Side-chain changes in a minibinder designed against a DinB family protein

The target was a DinB family protein, or possibly one domain of it. Its site comprised a helical surface and an adjoining loop, both rich in aromatic side chains, with acidic residues around the margin.

Target sequence: MSEKSDLLRHFLASIAYHATKAIKDAPGCYQELDIGKGVRTPREILHHITGVLSYAHSFYEHYDTTYFEDKPWDGEVKHFYETLANLDRSLSEKRQGEVTEEQLLQGPLSDSMAHIGQLLMLRRLAGSPVPSENFIYADIRRGVVGPDQPEPVAPDEKP

Starting minibinder, 64 residues: MFKLNTVEELKEYIEELVKEIPDKREIRRSVYYALIESDLSQKEIKEVLKILERKLKEKEKENQ

In the starting model, the binder's second helix lay across target Tyr55, Tyr63 and Phe68, while its third helix met the target loop from Phe68 to Asp70. Binder Arg25 and Arg29 formed salt bridges with target Glu98. All structures and outcomes here were computed, and none was measured in an assay. Each design was built from the running best and compared with it, and its changes were carried forward only if it ranked better.

1. The first design put tyrosine in place of binder Arg29 and tryptophan in place of Leu35. Besides pairing with Glu98, the arginine had rested against target Tyr55, Ser58 and Phe59, while the leucine touched target Phe68. The design ranked far worse, and no reliable binding mode emerged. A lost salt bridge or crowding by the larger rings could have been responsible.

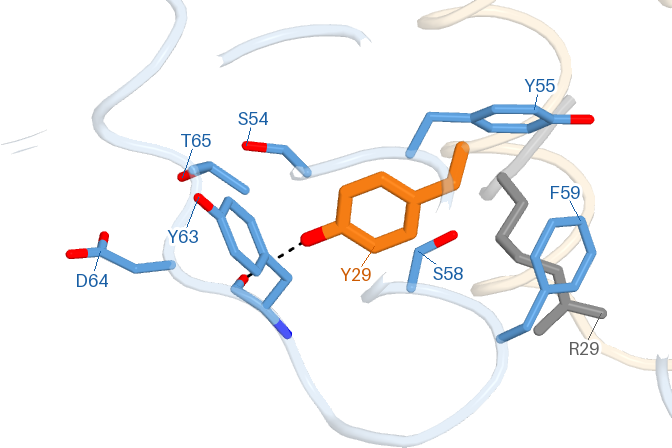
Tyrosine in place of binder Arg29 near target Tyr55, Ser58 and Phe59, with the old side chain gray, the new one orange and target residues blue. Each close-up shows one of several predicted models, with close polar atoms joined by dashes; only those that persist from model to model count as bonds in the text.

2. Glutamate was placed at binder Asp23, asparagine at Leu35 and leucine at Ile45. The aspartate had been near the like charge of target Glu98, and the other two had contacted target Phe68. The calculation strongly disfavored the combination and could not place the binder with confidence. A polar amide may suit the phenyl ring poorly, although that change was not isolated.

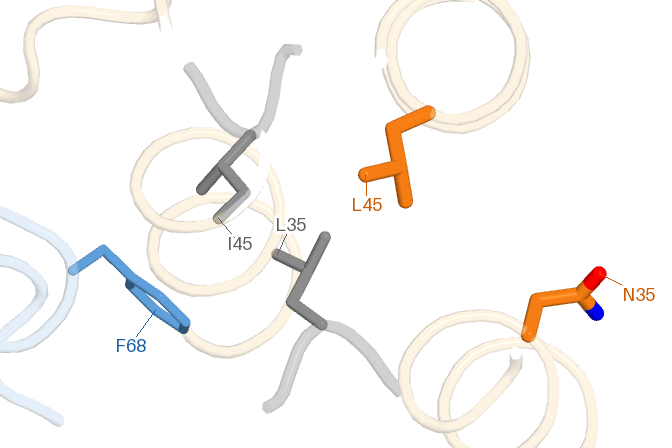
Asparagine in place of binder Leu35 and leucine in place of Ile45, overlaid on the earlier pose beside target Phe68.

3. This design had phenylalanine in place of binder Tyr33, which touched target Tyr55, and valine in place of Ile45, which touched target Phe68. The changes were predicted to be tolerated, without gain. Both new side chains kept these partners, suggesting that neither the hydroxyl nor the full bulk of isoleucine was needed.

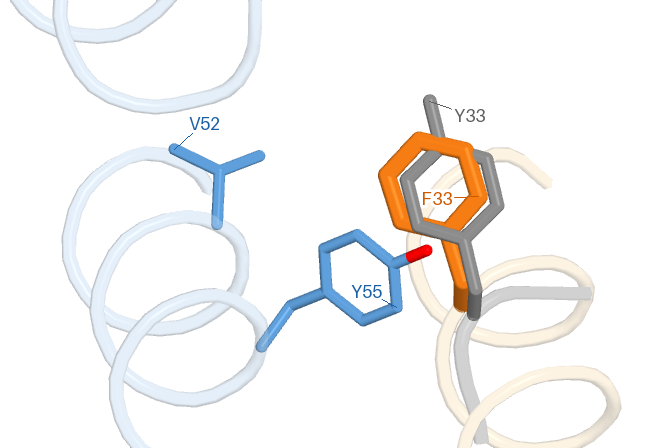
Phenylalanine in place of binder Tyr33, with target Val52 and Tyr55.

4. Arginine in place of binder Leu35 was combined with glutamine in place of Ile36. Both original residues had lain against target Phe68, and the isoleucine also reached Gly51 and Tyr67. The result was a far poorer predicted binder, with no dependable position on the target. Burying charged or polar groups in this largely nonpolar patch was probably costly.

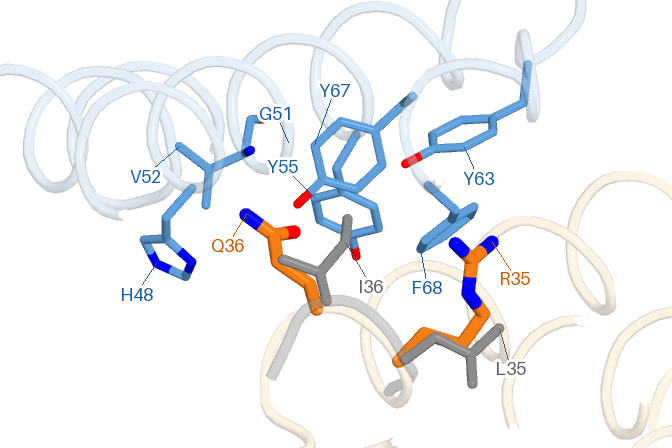
Arginine in place of binder Leu35 and glutamine in place of Ile36, overlaid on the earlier pose near target Gly51, Tyr67 and Phe68.

5. The sole change was phenylalanine in place of binder Tyr32, whose ring had contacted target Tyr63, Thr65 and Phe68. The design ranked better and became the running best. The new ring gave up Thr65 but added target Ser54, Tyr55 and Tyr67, and binder Arg28 came against target Tyr63. Without a hydroxyl needing water or a hydrogen-bond partner, the ring could presumably settle further among the target's aromatic residues.

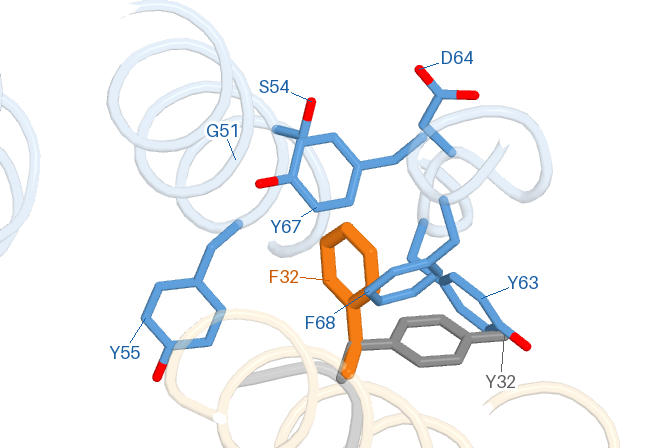
Phenylalanine in place of binder Tyr32, among target Ser54, Tyr55, Tyr63, Tyr67 and Phe68.

6. Lysine was tried in place of binder Arg25, a salt-bridge partner of target Glu98. The ranking was essentially unchanged, so arginine stayed. Lysine formed the same bridge, which suggested that either positive side chain could serve in this arrangement.

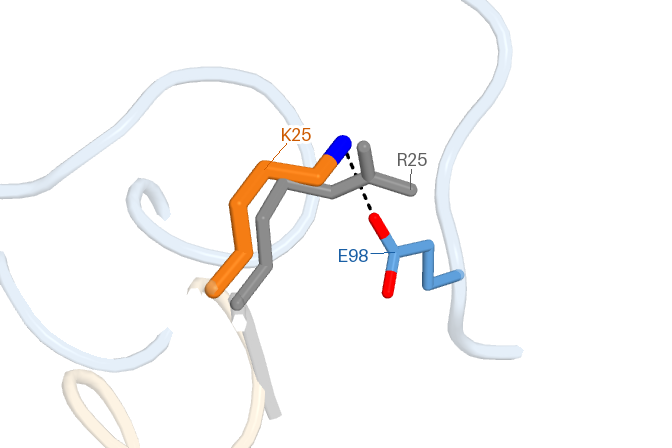
Lysine in place of binder Arg25, beside target Glu98.

7. Tryptophan in place of binder Tyr33 accompanied aspartate in place of Glu53. The tyrosine had leaned on target Tyr55, whereas the glutamate only grazed target Tyr63. The calculation showed no clear preference, and neither change was kept. Tryptophan still met Tyr55, aspartate had no consistent partner, and binder Arg28 gained a hydrogen bond to Tyr63. Position 33 appeared to have room for a larger ring.

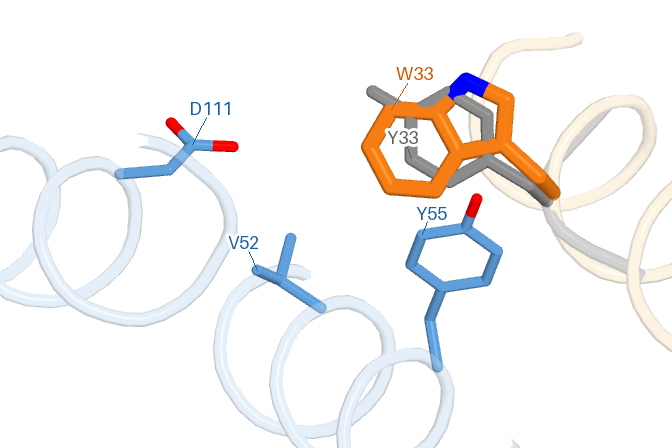
Tryptophan in place of binder Tyr33, with target Val52, Tyr55 and Asp111.

8. Isoleucine was introduced in place of binder Arg29. The arginine had lain along target Tyr55, Ser58 and Phe59, hydrogen-bonded to the Ser58 backbone and paired with Glu98. This change was predicted to be damaging. Isoleucine preserved the packing but could make neither polar interaction, and binder Phe32 lost target Tyr67. New hydrogen bonds from binder Arg25 to the target backbone did not compensate, implying that the charged tip of Arg29 mattered.

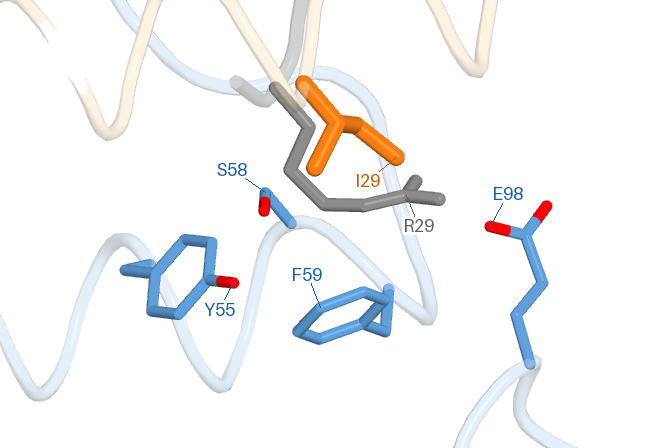
Isoleucine in place of binder Arg29, with target Tyr55, Ser58, Phe59 and Glu98.

9. The binder received threonine in place of Arg28, tryptophan in place of Phe32 and tyrosine in place of Glu53. Arg28 had touched target Tyr63, as Glu53 did marginally, and Phe32 had occupied the aromatic cluster. The design ranked worse. Threonine retained Tyr63, and the new tyrosine made no lasting contact. Tryptophan met target Tyr63, Asp64 and Phe68 but lost Ser54, Tyr55 and Tyr67. It may have been too large for the recess, though the other changes could have contributed.

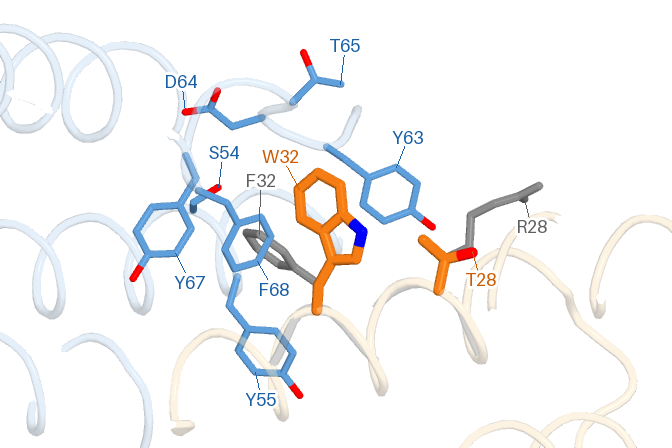
Tryptophan in place of binder Phe32 and threonine in place of Arg28, near target Tyr55, Tyr63, Asp64 and Phe68.

10. Leucine was put in place of binder Tyr33, the neighbor of target Tyr55. A poorer predicted binder resulted. Leucine still touched Tyr55, so the contacts alone did not explain the decline. Since designs with phenylalanine or tryptophan here were tolerated, a flat ring may fit this tyrosine better than a branched aliphatic chain.

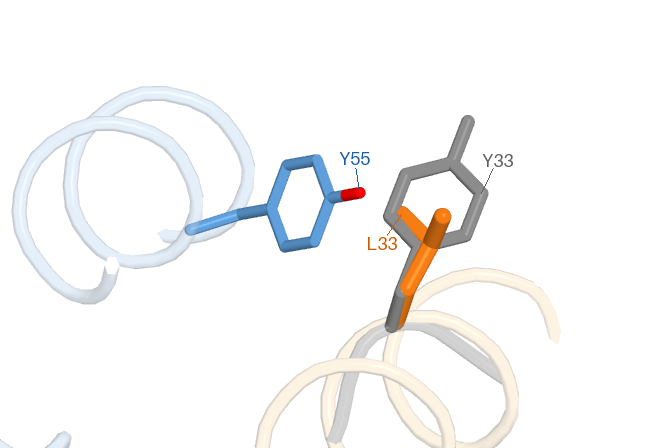
Leucine in place of binder Tyr33, beside target Tyr55.

11. This design carried alanine in place of binder Arg28, valine in place of Ala34 and lysine in place of Gln42. Arg28 had contacted target Tyr63, Ala34 had no regular partner, and Gln42 had touched target Asp70 while hydrogen-bonding to the Phe68 backbone. The calculation favored the set, and all three entered the running best. Lysine exchanged the hydrogen bond for a salt bridge with Asp70, alanine still met Tyr63, and valine stayed off the interface. Binder Ile36 and Leu49 also gained target Val52 and Phe68, respectively. The charge pair was a plausible contributor, but was never tested alone.

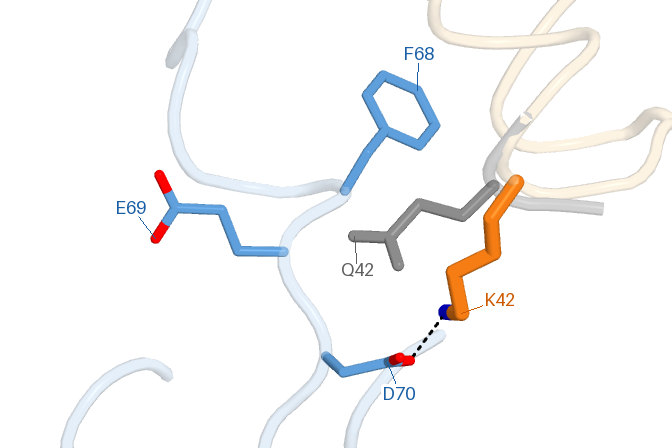
Lysine in place of binder Gln42, with target Phe68, Glu69 and Asp70.

12. In the binder's first helix, tyrosine was put in place of Leu10 and threonine in place of Val18, neither of which had steadily contacted the target. The pair was disfavored. The new residues also lay outside the interface, yet binder Ile36 and Leu49 lost target Phe68, while Arg25 gained hydrogen bonds to the target backbone. Altered packing within the binder may have shifted its binding helices.

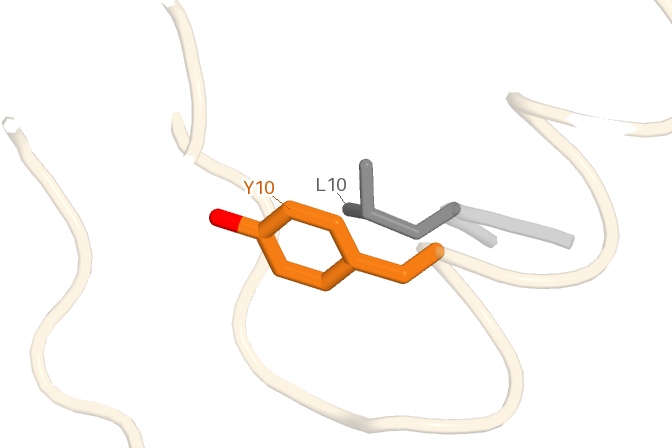
Tyrosine in place of binder Leu10, with no target residue near enough to be drawn.

13. Asparagine in place of binder Glu37 was paired with alanine in place of Ile45. The glutamate had only brushed target His48 and Val52, and the isoleucine had rested on target Phe68. Together the changes were predicted to be advantageous, and both were carried forward. Asparagine remained at the edge of His48, alanine kept Phe68, and binder Lys46 gained a salt bridge with target Glu69. Removing a negative charge and some bulk may have eased the approach to the acidic loop. The gain came even though binder Lys42 drew near target Arg43, Ile36 left Phe68, and Arg29 lost its hydrogen bond to target Ser58.

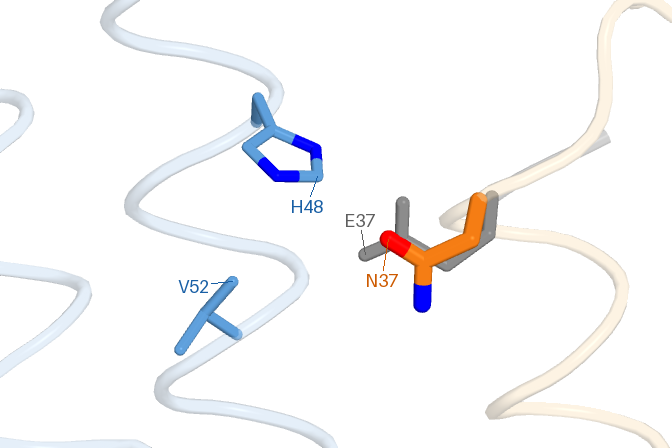
Asparagine in place of binder Glu37, near target His48 and Val52.

14. The changes were leucine in place of binder Phe32, phenylalanine in place of Tyr33 and histidine in place of Leu35. The originals had engaged the target's aromatic cluster, Tyr55 and Phe68, respectively. The design ranked far worse. Leucine held target Ser54, Tyr55 and Tyr67 but missed Tyr63 and Phe68, while histidine met Tyr67 and Phe68. The salt bridge from binder Lys46 also disappeared. Phenylalanine at position 33 kept Tyr55 and had been tolerated earlier, making the other two changes the likelier causes.

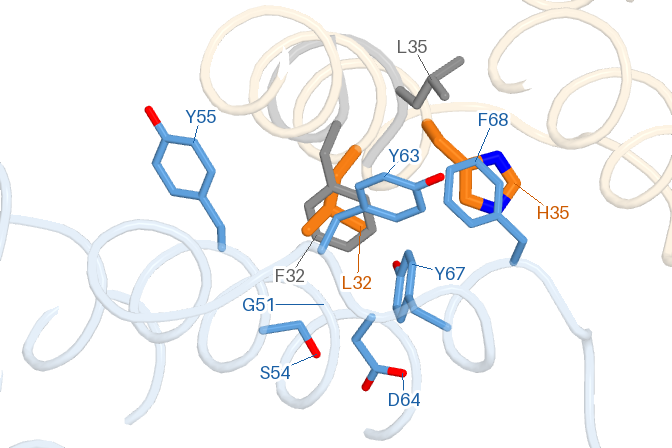
Leucine in place of binder Phe32 and histidine in place of Leu35, among target Tyr55, Tyr63, Tyr67 and Phe68.

15. Serine was tried in place of binder Tyr33 and phenylalanine in place of Leu35, positions that had faced target Tyr55 and Phe68, respectively. The combination was predicted to be severely damaging, and the modelled complex was too uncertain for contacts to be assigned. Loss of the ring at position 33, excess bulk at 35, or both might account for this.

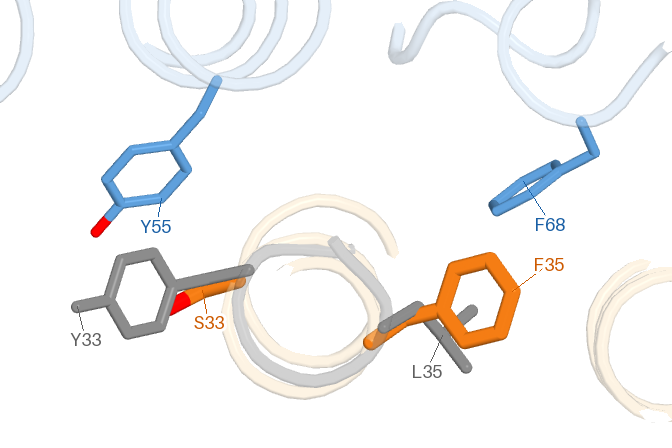
Serine in place of binder Tyr33 and phenylalanine in place of Leu35, with target Tyr55 and Phe68.

16. Tyrosine in place of binder Glu53 was examined alone. By this stage the glutamate lay against target Tyr63 and hydrogen-bonded to both it and His62. The calculation disfavored the change. Tyrosine kept only the bond to Tyr63, while binder Leu52 lost that residue and Arg25 lost its bond to the backbone of target Phe59. A carboxylate was probably better suited than a single hydroxyl to engaging both loop residues.

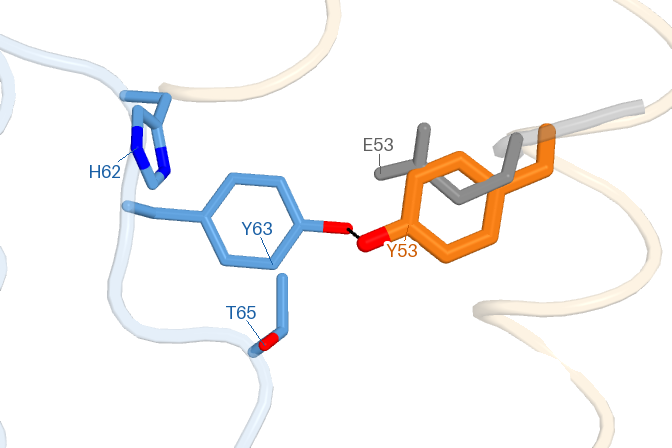
Tyrosine in place of binder Glu53, with target His62, Tyr63 and Thr65.

17. Phenylalanine was put in place of binder Glu53, the hydrogen-bond partner of target His62 and Tyr63. The design ranked worse. The ring found no stable contact, and the links from binder Arg25 to target Phe59 and from binder Lys46 to target Glu69 were lost. This was consistent with a need for hydrogen bonding at this edge, which a phenyl ring could not meet.

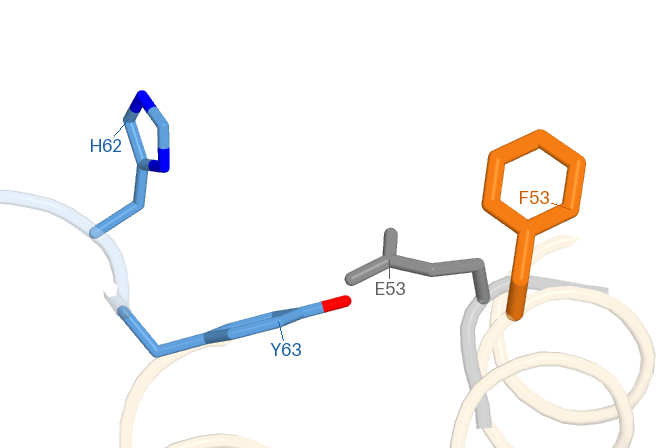
Phenylalanine in place of binder Glu53, near target His62 and Tyr63.

The best design overall was design 13, which ranked far better than the start and had a confidently predicted interface. It differed from the starting binder in carrying Ala28, Phe32, Val34, Asn37, Lys42 and Ala45.

Final sequence: MFKLNTVEELKEYIEELVKEIPDKREIARSVFYVLINSDLSKKEAKEVLKILERKLKEKEKENQ

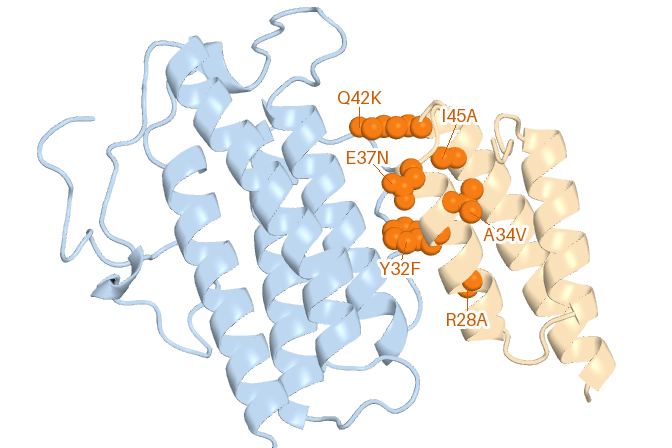
The final complex, with the target pale blue, the binder pale orange and the side chains that differ from the start as orange spheres.

Taken together, the predictions favored a nonpolar binder face against the target's aromatic residues. Phenylalanine at binder position 32, spanning the target's helix and loop, gave the only gain traced to a single change. Tyrosine was inferior there, as were designs containing tryptophan or leucine. Position 33 preferred an aromatic ring against target Tyr55. Binder Leu35, Ala45 and Leu49 covered target Phe68, Ile36 met target Gly51 and Tyr67, and Ala28, Leu49 and Leu52 bordered target Tyr63. Small side chains sufficed at positions 28 and 45.

Around this center, the predictions favored complementary polar groups: binder Arg29 toward target Glu98, and binder Glu53 toward target His62 and Tyr63. The best design also paired its Lys42 and Lys46 with target Asp70 and Glu69, bonded its Arg25 to the target backbone and had a neutral residue at 37, although their separate contributions were unresolved. The calculations argued against nonpolar replacement of Arg29, aromatic rings at 53, polar groups at 35 and 36, and disturbance of the first helix's hydrophobic residues. Every design that replaced Leu35 ranked far worse, always alongside other changes, so retaining it was the course the predictions best supported.